Interviewer: How does the starting nanobody sit on its target, a DUF2089 domain-containing protein?

Target: MIKEWNELTRLTGGAALVVERVRLAESGIAIEGEFAPPVLATLSAEDQVFIMAFIGAHGSIKDMERLFGISYPTVKNRLDKLANRLKMVEFEAMPRPAADSSKDVLEMLERGEISADEAVRRLE

Starting nanobody: EVQLVESGGGVVQPGGSLRLSCAASGFIFSLFNMYWYRQAAGIERELIASIDVFASTDYADSVKGRFTISRDNSENTMYLQMNSLRAEDTGLYYCVKHNPFLSPDDPRALVWGQGTLVTVSS

A model of the two together, with the target as the first chain:
């Protein structure tokens, strides 16, 4: 009757989802709105198990090699891909300045945001 | 070494039922998705059912509604309940383990059992 979440992931081909209605399983009370599922719910079943095993192995890459029958580079590559997708650390970061175009540099000089010396350096 | 041993095959009349089992060893069963394939004489192997690590299932149209895949991680065993059997279900049924983290070219990416024969005849 109640299907596993990963059936939705398979049916939708991994498309971004909005959850509009949930029902509390015991009380039957329904909540309607627009909710984003957590990013972990967007992962394939295989990747969810890979992360769960990594936690269970206390971060041991050697144990991951043994558990999944794969090489160290394969484990590391998969972990790097997952870390990038999951954004394991959030902190306030200064935006990197975009590479200045000469139009942008001239506009900044015109507005007094940079000095003439600085503008010449960026245009070189 | 990974080993997959199928059992439960046999001769059954049309409309009958069989339950296949696949005993797994040599790997941590609960970490991997598992599949049933079948092969009739003169035909290429056909994927008929899959079950993922969270027990989510999928079926070929030819068996949907008649076959049920399940797994018991505490017994390292996968099952295929086959109901309403037809003559076209006759064939050799294989248990398959797939390691999706290996290259498709790696010979360890798929491990096959020896198969169990199902014959549906009147």
């Amino acid at each position: 009757m109640i299907k596993e979440w990963n059936e939705l992931t398979r049916l939708t081909g991994g498309a971004a989802l909005v959850v509009e209605r949930v029902r509390l399983a015991e009380s039957g009370i329904a909540i309607e709105g627009e909710f984003a599922p957590p990013v972990l719910a967007t992962l394939s079943a295989e990747d969810q198990v890979f992360i769960m095993a990594f936690i269970g192995a206390h971060g041991s890459i050697k144990d991951m090699e043994r558990l999944f029958g794969i090489s160290y580079p394969t484990v590391k590559n998969r972990l790097d891909k997952l870390a990038n997708r999951l954004k394991m650390v959030e902190f306030e970061a200064m935006p990197r300045p975009a590479a200045d175009s000469s139009k942008d540099v001239l506009e900044m000089l015109e507005r007094g945001e940079i000095s003439a010396d600085e503008a010449v350096r960026r245009l070189e | 070494e990974v080993q997959l041993v199928e059992s439960g095959g046999g001769v059954v009349q049309p409309g009958g039922s069989l339950r296949l089992s696949c005993a797994a060893s040599g790997f941590i069963f609960s970490l991997f998705n598992m599949y049933w394939y079948r092969q009739a004489a003169g035909i290429e192997r056909e994927l008929i059912a899959s079950i993922d690590v969270f027990a989510s299932t999928d079926y070929a149209d030819s068996v949907k509604g008649r076959f049920t895949i399940s797994r018991d991680n505490s017994e390292n065993t996968m099952y295929l309940q086959m109901n309403s059997l037809r003559a076209e279900d006759t064939g050799l049924y294989y248990c398959v383990k797939h390691n999706p983290f290996l290259s498709p070219d790696d010979p360890r990416a798929l491990v096959w059992g020896q198969g169990t024969l199902v014959t549906v005849s009147s």

Designer: It rests on a largely helical surface. Numbered sequentially, its Leu31 and Phe32 in CDR1 meet target Phe68, Val53 and Phe54 in CDR2 cover target Ala45 and Val49, and Phe101 in CDR3 lies against target Phe50. All structures and binding effects here are computed, with no experimental test.

Interviewer: What happens with p.Asn33Gly/p.Phe101Pro?

Designer: Asn33 hydrogen-bonds to target Glu46, while Phe101 touches target Glu46, Phe50, Phe68, Ile70 and Arg78. The mutant shows a predicted loss and cannot be placed reliably. Either mutation could be responsible.

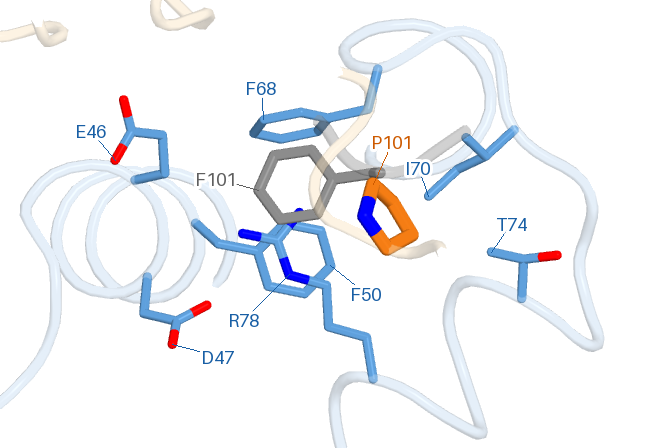
The p.Phe101Pro site, with the old side chain gray, the new one orange, and target residues including Phe50 and Phe68 blue. Throughout, dashed lines are the polar contacts of just the one model drawn; the description keeps to bonds found in a majority of the models.

Interviewer: And p.Phe101Ser alone?

Designer: This removes the same ring from that mostly hydrophobic patch, and the predicted loss is large. No dependable pose emerges, but serine is probably too small and polar to substitute.

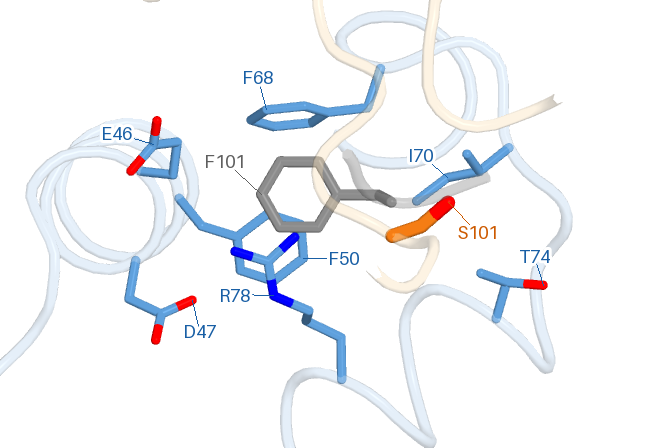
Mutation p.Phe101Ser beside target Phe50, Phe68 and Ile70.

Interviewer: What about p.Val53Pro/p.Phe54Leu?

Designer: Both original residues touch target Ala45 and Val49, and Phe54 also reaches target Gln48 and Met52. The pair brings a large predicted loss, leaving the pose uncertain. Proline may distort CDR2, though this mutant cannot separate the two effects.

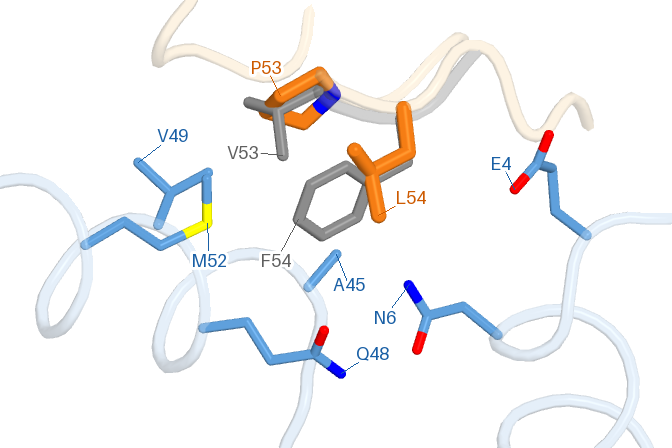
Mutant p.Val53Pro/p.Phe54Leu overlaid on the earlier pose, near target Ala45, Val49 and Met52.

Interviewer: How does p.Phe29Leu/p.Asn33Thr fare?

Designer: Phe29 has no consistent target contact, and Asn33 bonds to target Glu46. A predicted gain makes this the best design so far. Thr33 keeps the hydrogen bond, and Leu29 likewise finds no steady partner. Binder Phe54 picks up target Asn6, while binder Asp52 and Thr57 lose contacts with target Ala45 and Arg10, respectively. These changes don't clearly explain the gain.

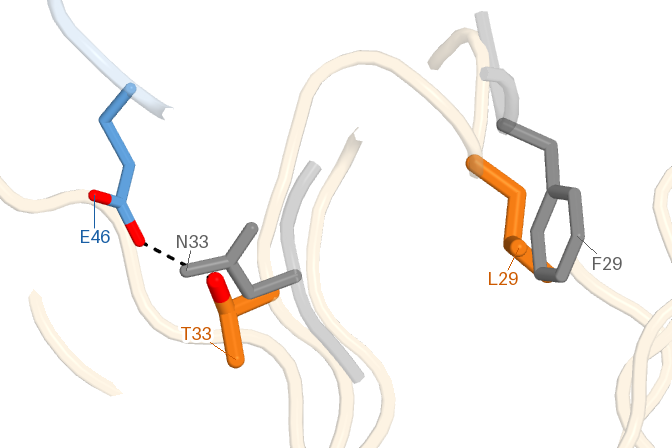
Mutant p.Phe29Leu/p.Asn33Thr with target Glu46.

Interviewer: On that background, what does p.Ile28Arg do?

Designer: Ile28 only grazes target Leu67. The result is a predicted gain, and the mutation is carried forward. Arg28 rests against Leu67, and their backbones share a hydrogen bond. Its long, flexible side chain may help the loop settle there.

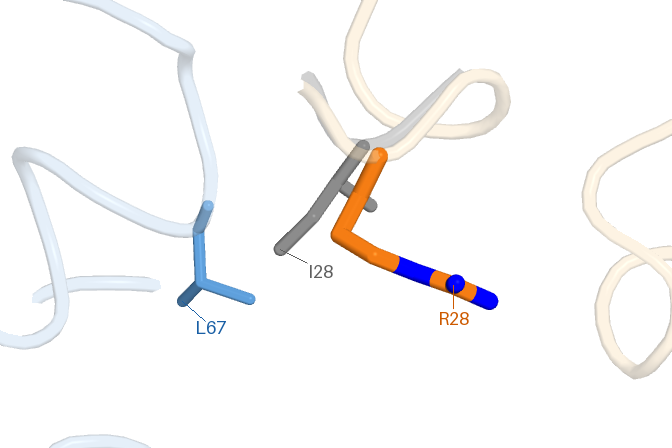
Mutation p.Ile28Arg near target Leu67, with the old binder overlaid on the new pose.

Interviewer: And p.Arg28Ser?

Designer: This replaces the arginine lying against target Leu67, at a predicted loss. Ser28 makes no lasting contact, and the binder shifts, gaining CDR3 contacts but parting its Leu31 from target Val49. Serine seems too short to hold this edge.

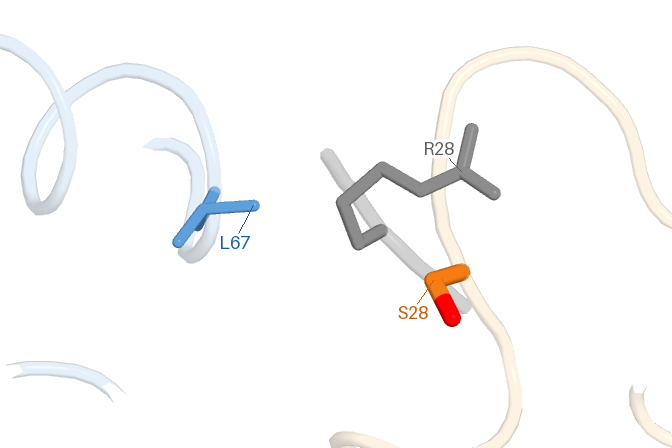
Mutation p.Arg28Ser beside target Leu67.

Interviewer: What comes of p.Phe32Ile?

Designer: Phe32 leans on target Phe68. Isoleucine gives a predicted loss, although it still touches that ring. Binder Lys97 gains a hydrogen bond to the Phe68 backbone, while binder Pro100 loses its backbone bond to target Arg78. A flat aromatic partner may suit Phe68 better than a branched one.

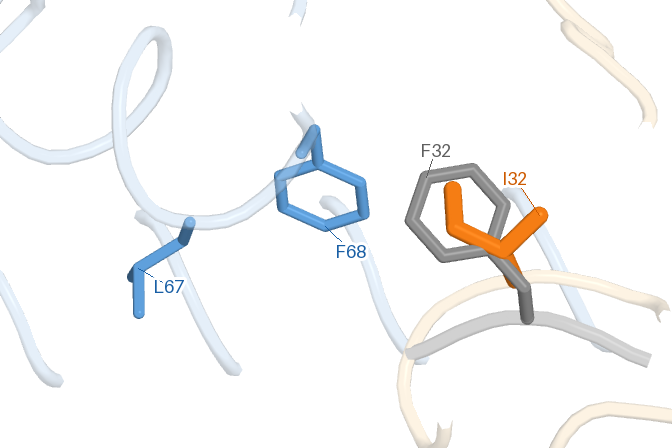
Mutation p.Phe32Ile with target Leu67 and Phe68.

Interviewer: How does p.Phe101Ser behave in the best design so far?

Designer: Here Phe101 contacts target Phe50, Phe68, Ile70, Thr74 and Arg78. Again a loss is predicted. Serine merely brushes Thr74 and Arg78, presumably leaving the hydrophobic patch uncovered, and binder Pro100 loses its hydrogen bond.

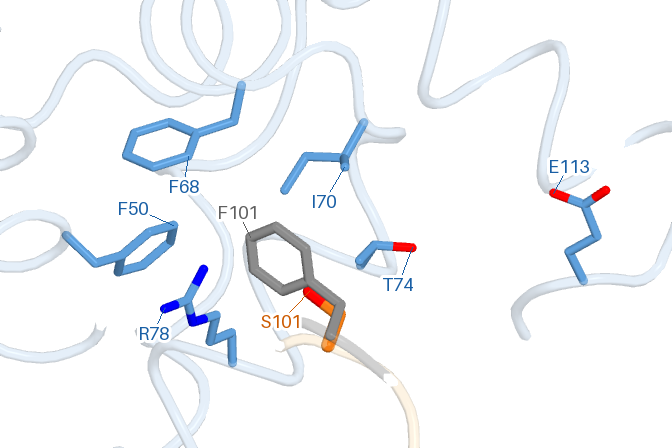
Mutation p.Phe101Ser among target Phe50, Phe68, Ile70, Thr74 and Arg78.

Interviewer: What about p.Arg28Phe?

Designer: Arg28 has both packing and a backbone bond with target Leu67. The swap produces a predicted loss. Phenylalanine keeps the packing, but the bond disappears and the pose moves, suggesting that bulk alone cannot position this loop.

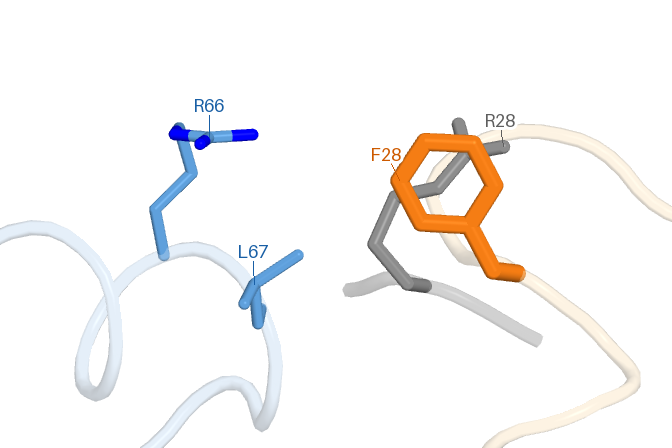
Mutation p.Arg28Phe near target Arg66 and Leu67.

Interviewer: And p.Leu31Asn?

Designer: Leu31 nestles among target Val49, Leu67 and Phe68. A large predicted loss follows. Asn31 retains only Phe68, the binder shifts, and its Arg28 lets go of Leu67. Asparagine is close to leucine in size, so the likely trouble is a polar amide in a greasy site.

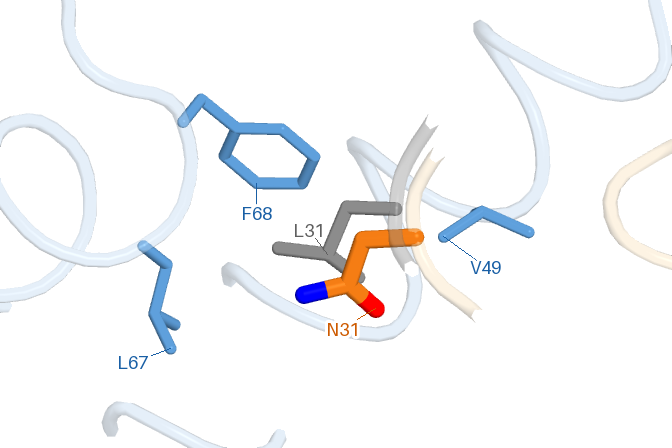
Mutation p.Leu31Asn with target Val49, Leu67 and Phe68.

Interviewer: What does p.Asp52Phe do?

Designer: Binder Asp52 forms a salt bridge with target Arg10. Replacing it yields a predicted gain, and this becomes the best design so far. Phe52 lies against Arg10, and binder Ser56 adds contact with target Glu7. Aromatic rings can pair with arginine through stacking or cation–pi attraction, which may outweigh the salt bridge here.

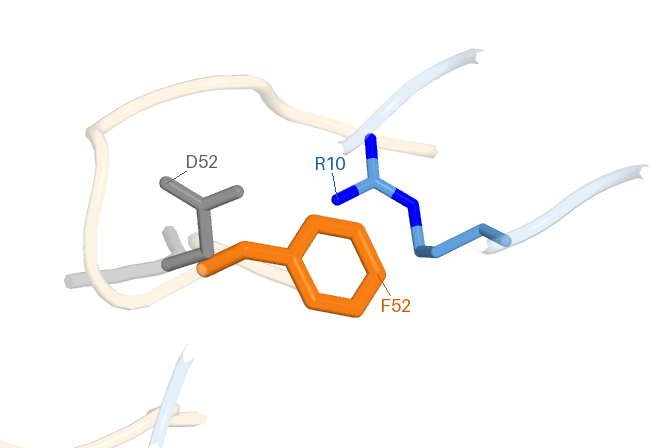
Mutation p.Asp52Phe beside target Arg10.

Interviewer: From there, how does p.Phe27Glu/p.Leu31Tyr fare?

Designer: Both original residues touch target Phe68, with Leu31 also meeting target Val49 and Leu67. The predicted loss is large. Glu27 only skims Leu67, Tyr31 keeps Val49 and Leu67, and binder Arg28 disengages as the pose changes. Neither new residue contacts Phe68, a plausible cause that can't be assigned to one mutation.

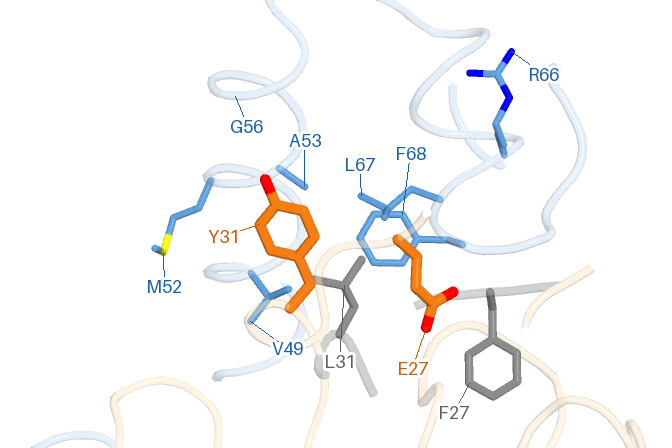
Mutant p.Phe27Glu/p.Leu31Tyr near target Val49, Leu67 and Phe68.

Interviewer: And p.Phe101Tyr?

Designer: Phe101 occupies the patch formed by target Phe50, Phe68, Ile70, Thr74 and Arg78. Adding a hydroxyl leads to a predicted loss. Tyrosine keeps all those partners except Thr74, and binder Phe54 slips off target Asn6. There may be little room for the extra polar group.

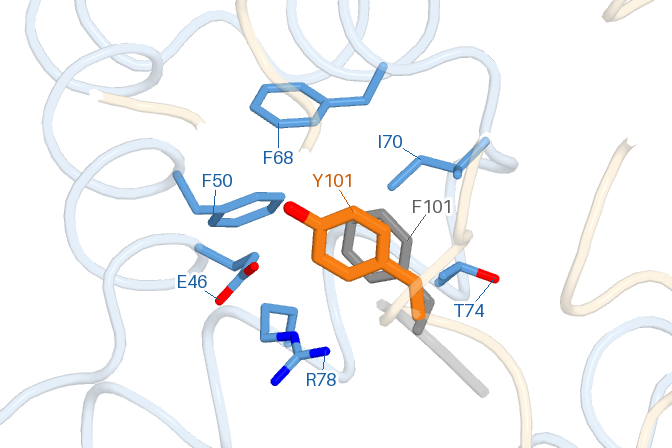
Mutation p.Phe101Tyr among target Phe50, Phe68, Ile70, Thr74 and Arg78.

Interviewer: What about p.Phe54Leu by itself?

Designer: Phe54 spans target Glu4, Asn6, Ala45, Gln48, Val49 and Met52. Predicted binding is essentially unchanged, so phenylalanine stays. Leucine gives up packing with Glu4 and Asn6 but keeps the rest, and its backbone bonds to Asn6. A sizeable hydrophobic residue seems sufficient, which points to proline in the earlier p.Val53Pro/p.Phe54Leu loss, although the background differs.

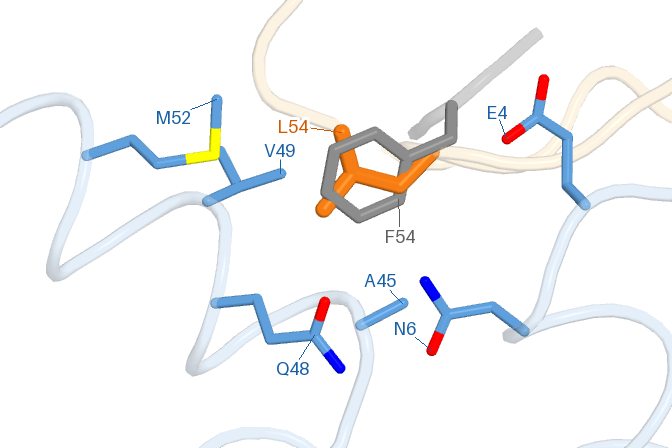
Mutation p.Phe54Leu with target Asn6, Ala45, Gln48, Val49 and Met52.

Interviewer: What happens with p.Phe27Arg/p.Thr33Ser?

Designer: Phe27 rests on target Phe68, while Thr33 now has only faint contact with target Glu46. This mutant suffers a large predicted loss. Arg27 instead touches target Gly69 and bonds to the backbone of target Arg66, and binder Arg28 loses target Leu67. Ser33 still brushes Glu46. Removing the ring looks the likelier cause, though neither mutation is isolated.

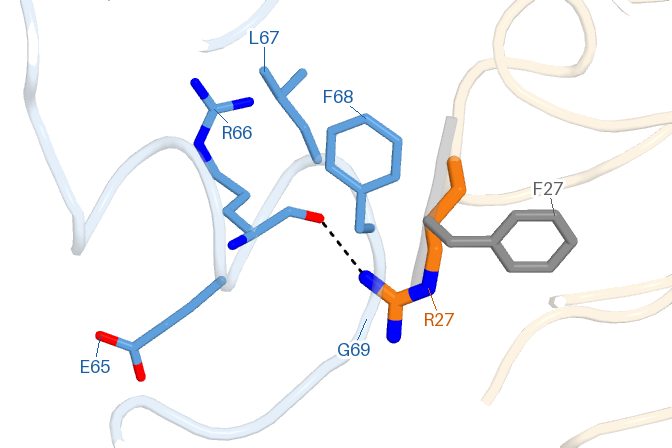
Mutation p.Phe27Arg near target Arg66, Phe68 and Gly69.

Interviewer: Which design comes out best overall?

Designer: The one carrying p.Ile28Arg/p.Phe29Leu/p.Asn33Thr/p.Asp52Phe, a large predicted gain over the start, with a confidently modelled interface.

Its sequence: EVQLVESGGGVVQPGGSLRLSCAASGFRLSLFTMYWYRQAAGIERELIASIFVFASTDYADSVKGRFTISRDNSENTMYLQMNSLRAEDTGLYYCVKHNPFLSPDDPRALVWGQGTLVTVSS

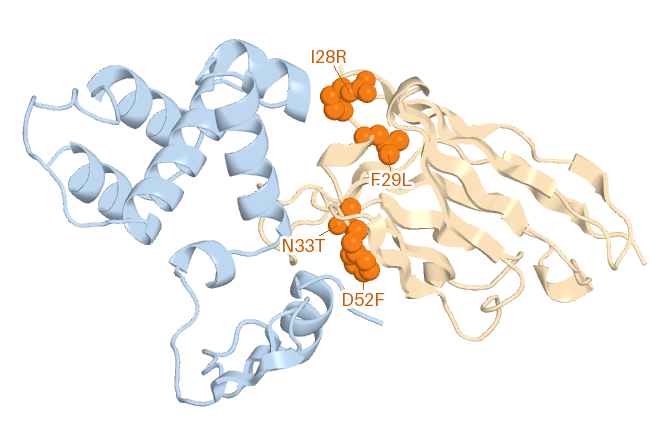
The final complex, with the target pale blue, the binder pale orange, and side chains that differ from the start as orange spheres.

Interviewer: So what does this target want from a binder?

Designer: The predictions favor hydrophobic cover around target Val49, Phe50, Leu67 and Phe68, supplied by binder Phe27, Leu31, Phe32 and Phe101. Of the residues tried, they prefer arginine at binder position 28, against target Leu67, and phenylalanine at 52, against target Arg10. Binder Val53 and either phenylalanine or leucine at 54 cover target Ala45 and Val49, while binder Ser56 and Pro100 hydrogen-bond to target Arg10 and Arg78, respectively.

In the binder, they disfavor serine or tyrosine at 101, asparagine at 31, isoleucine at 32, and serine or phenylalanine at 28. Charged residues at 27 and proline at 53 or 101 also look best avoided, though that evidence comes only from paired mutations.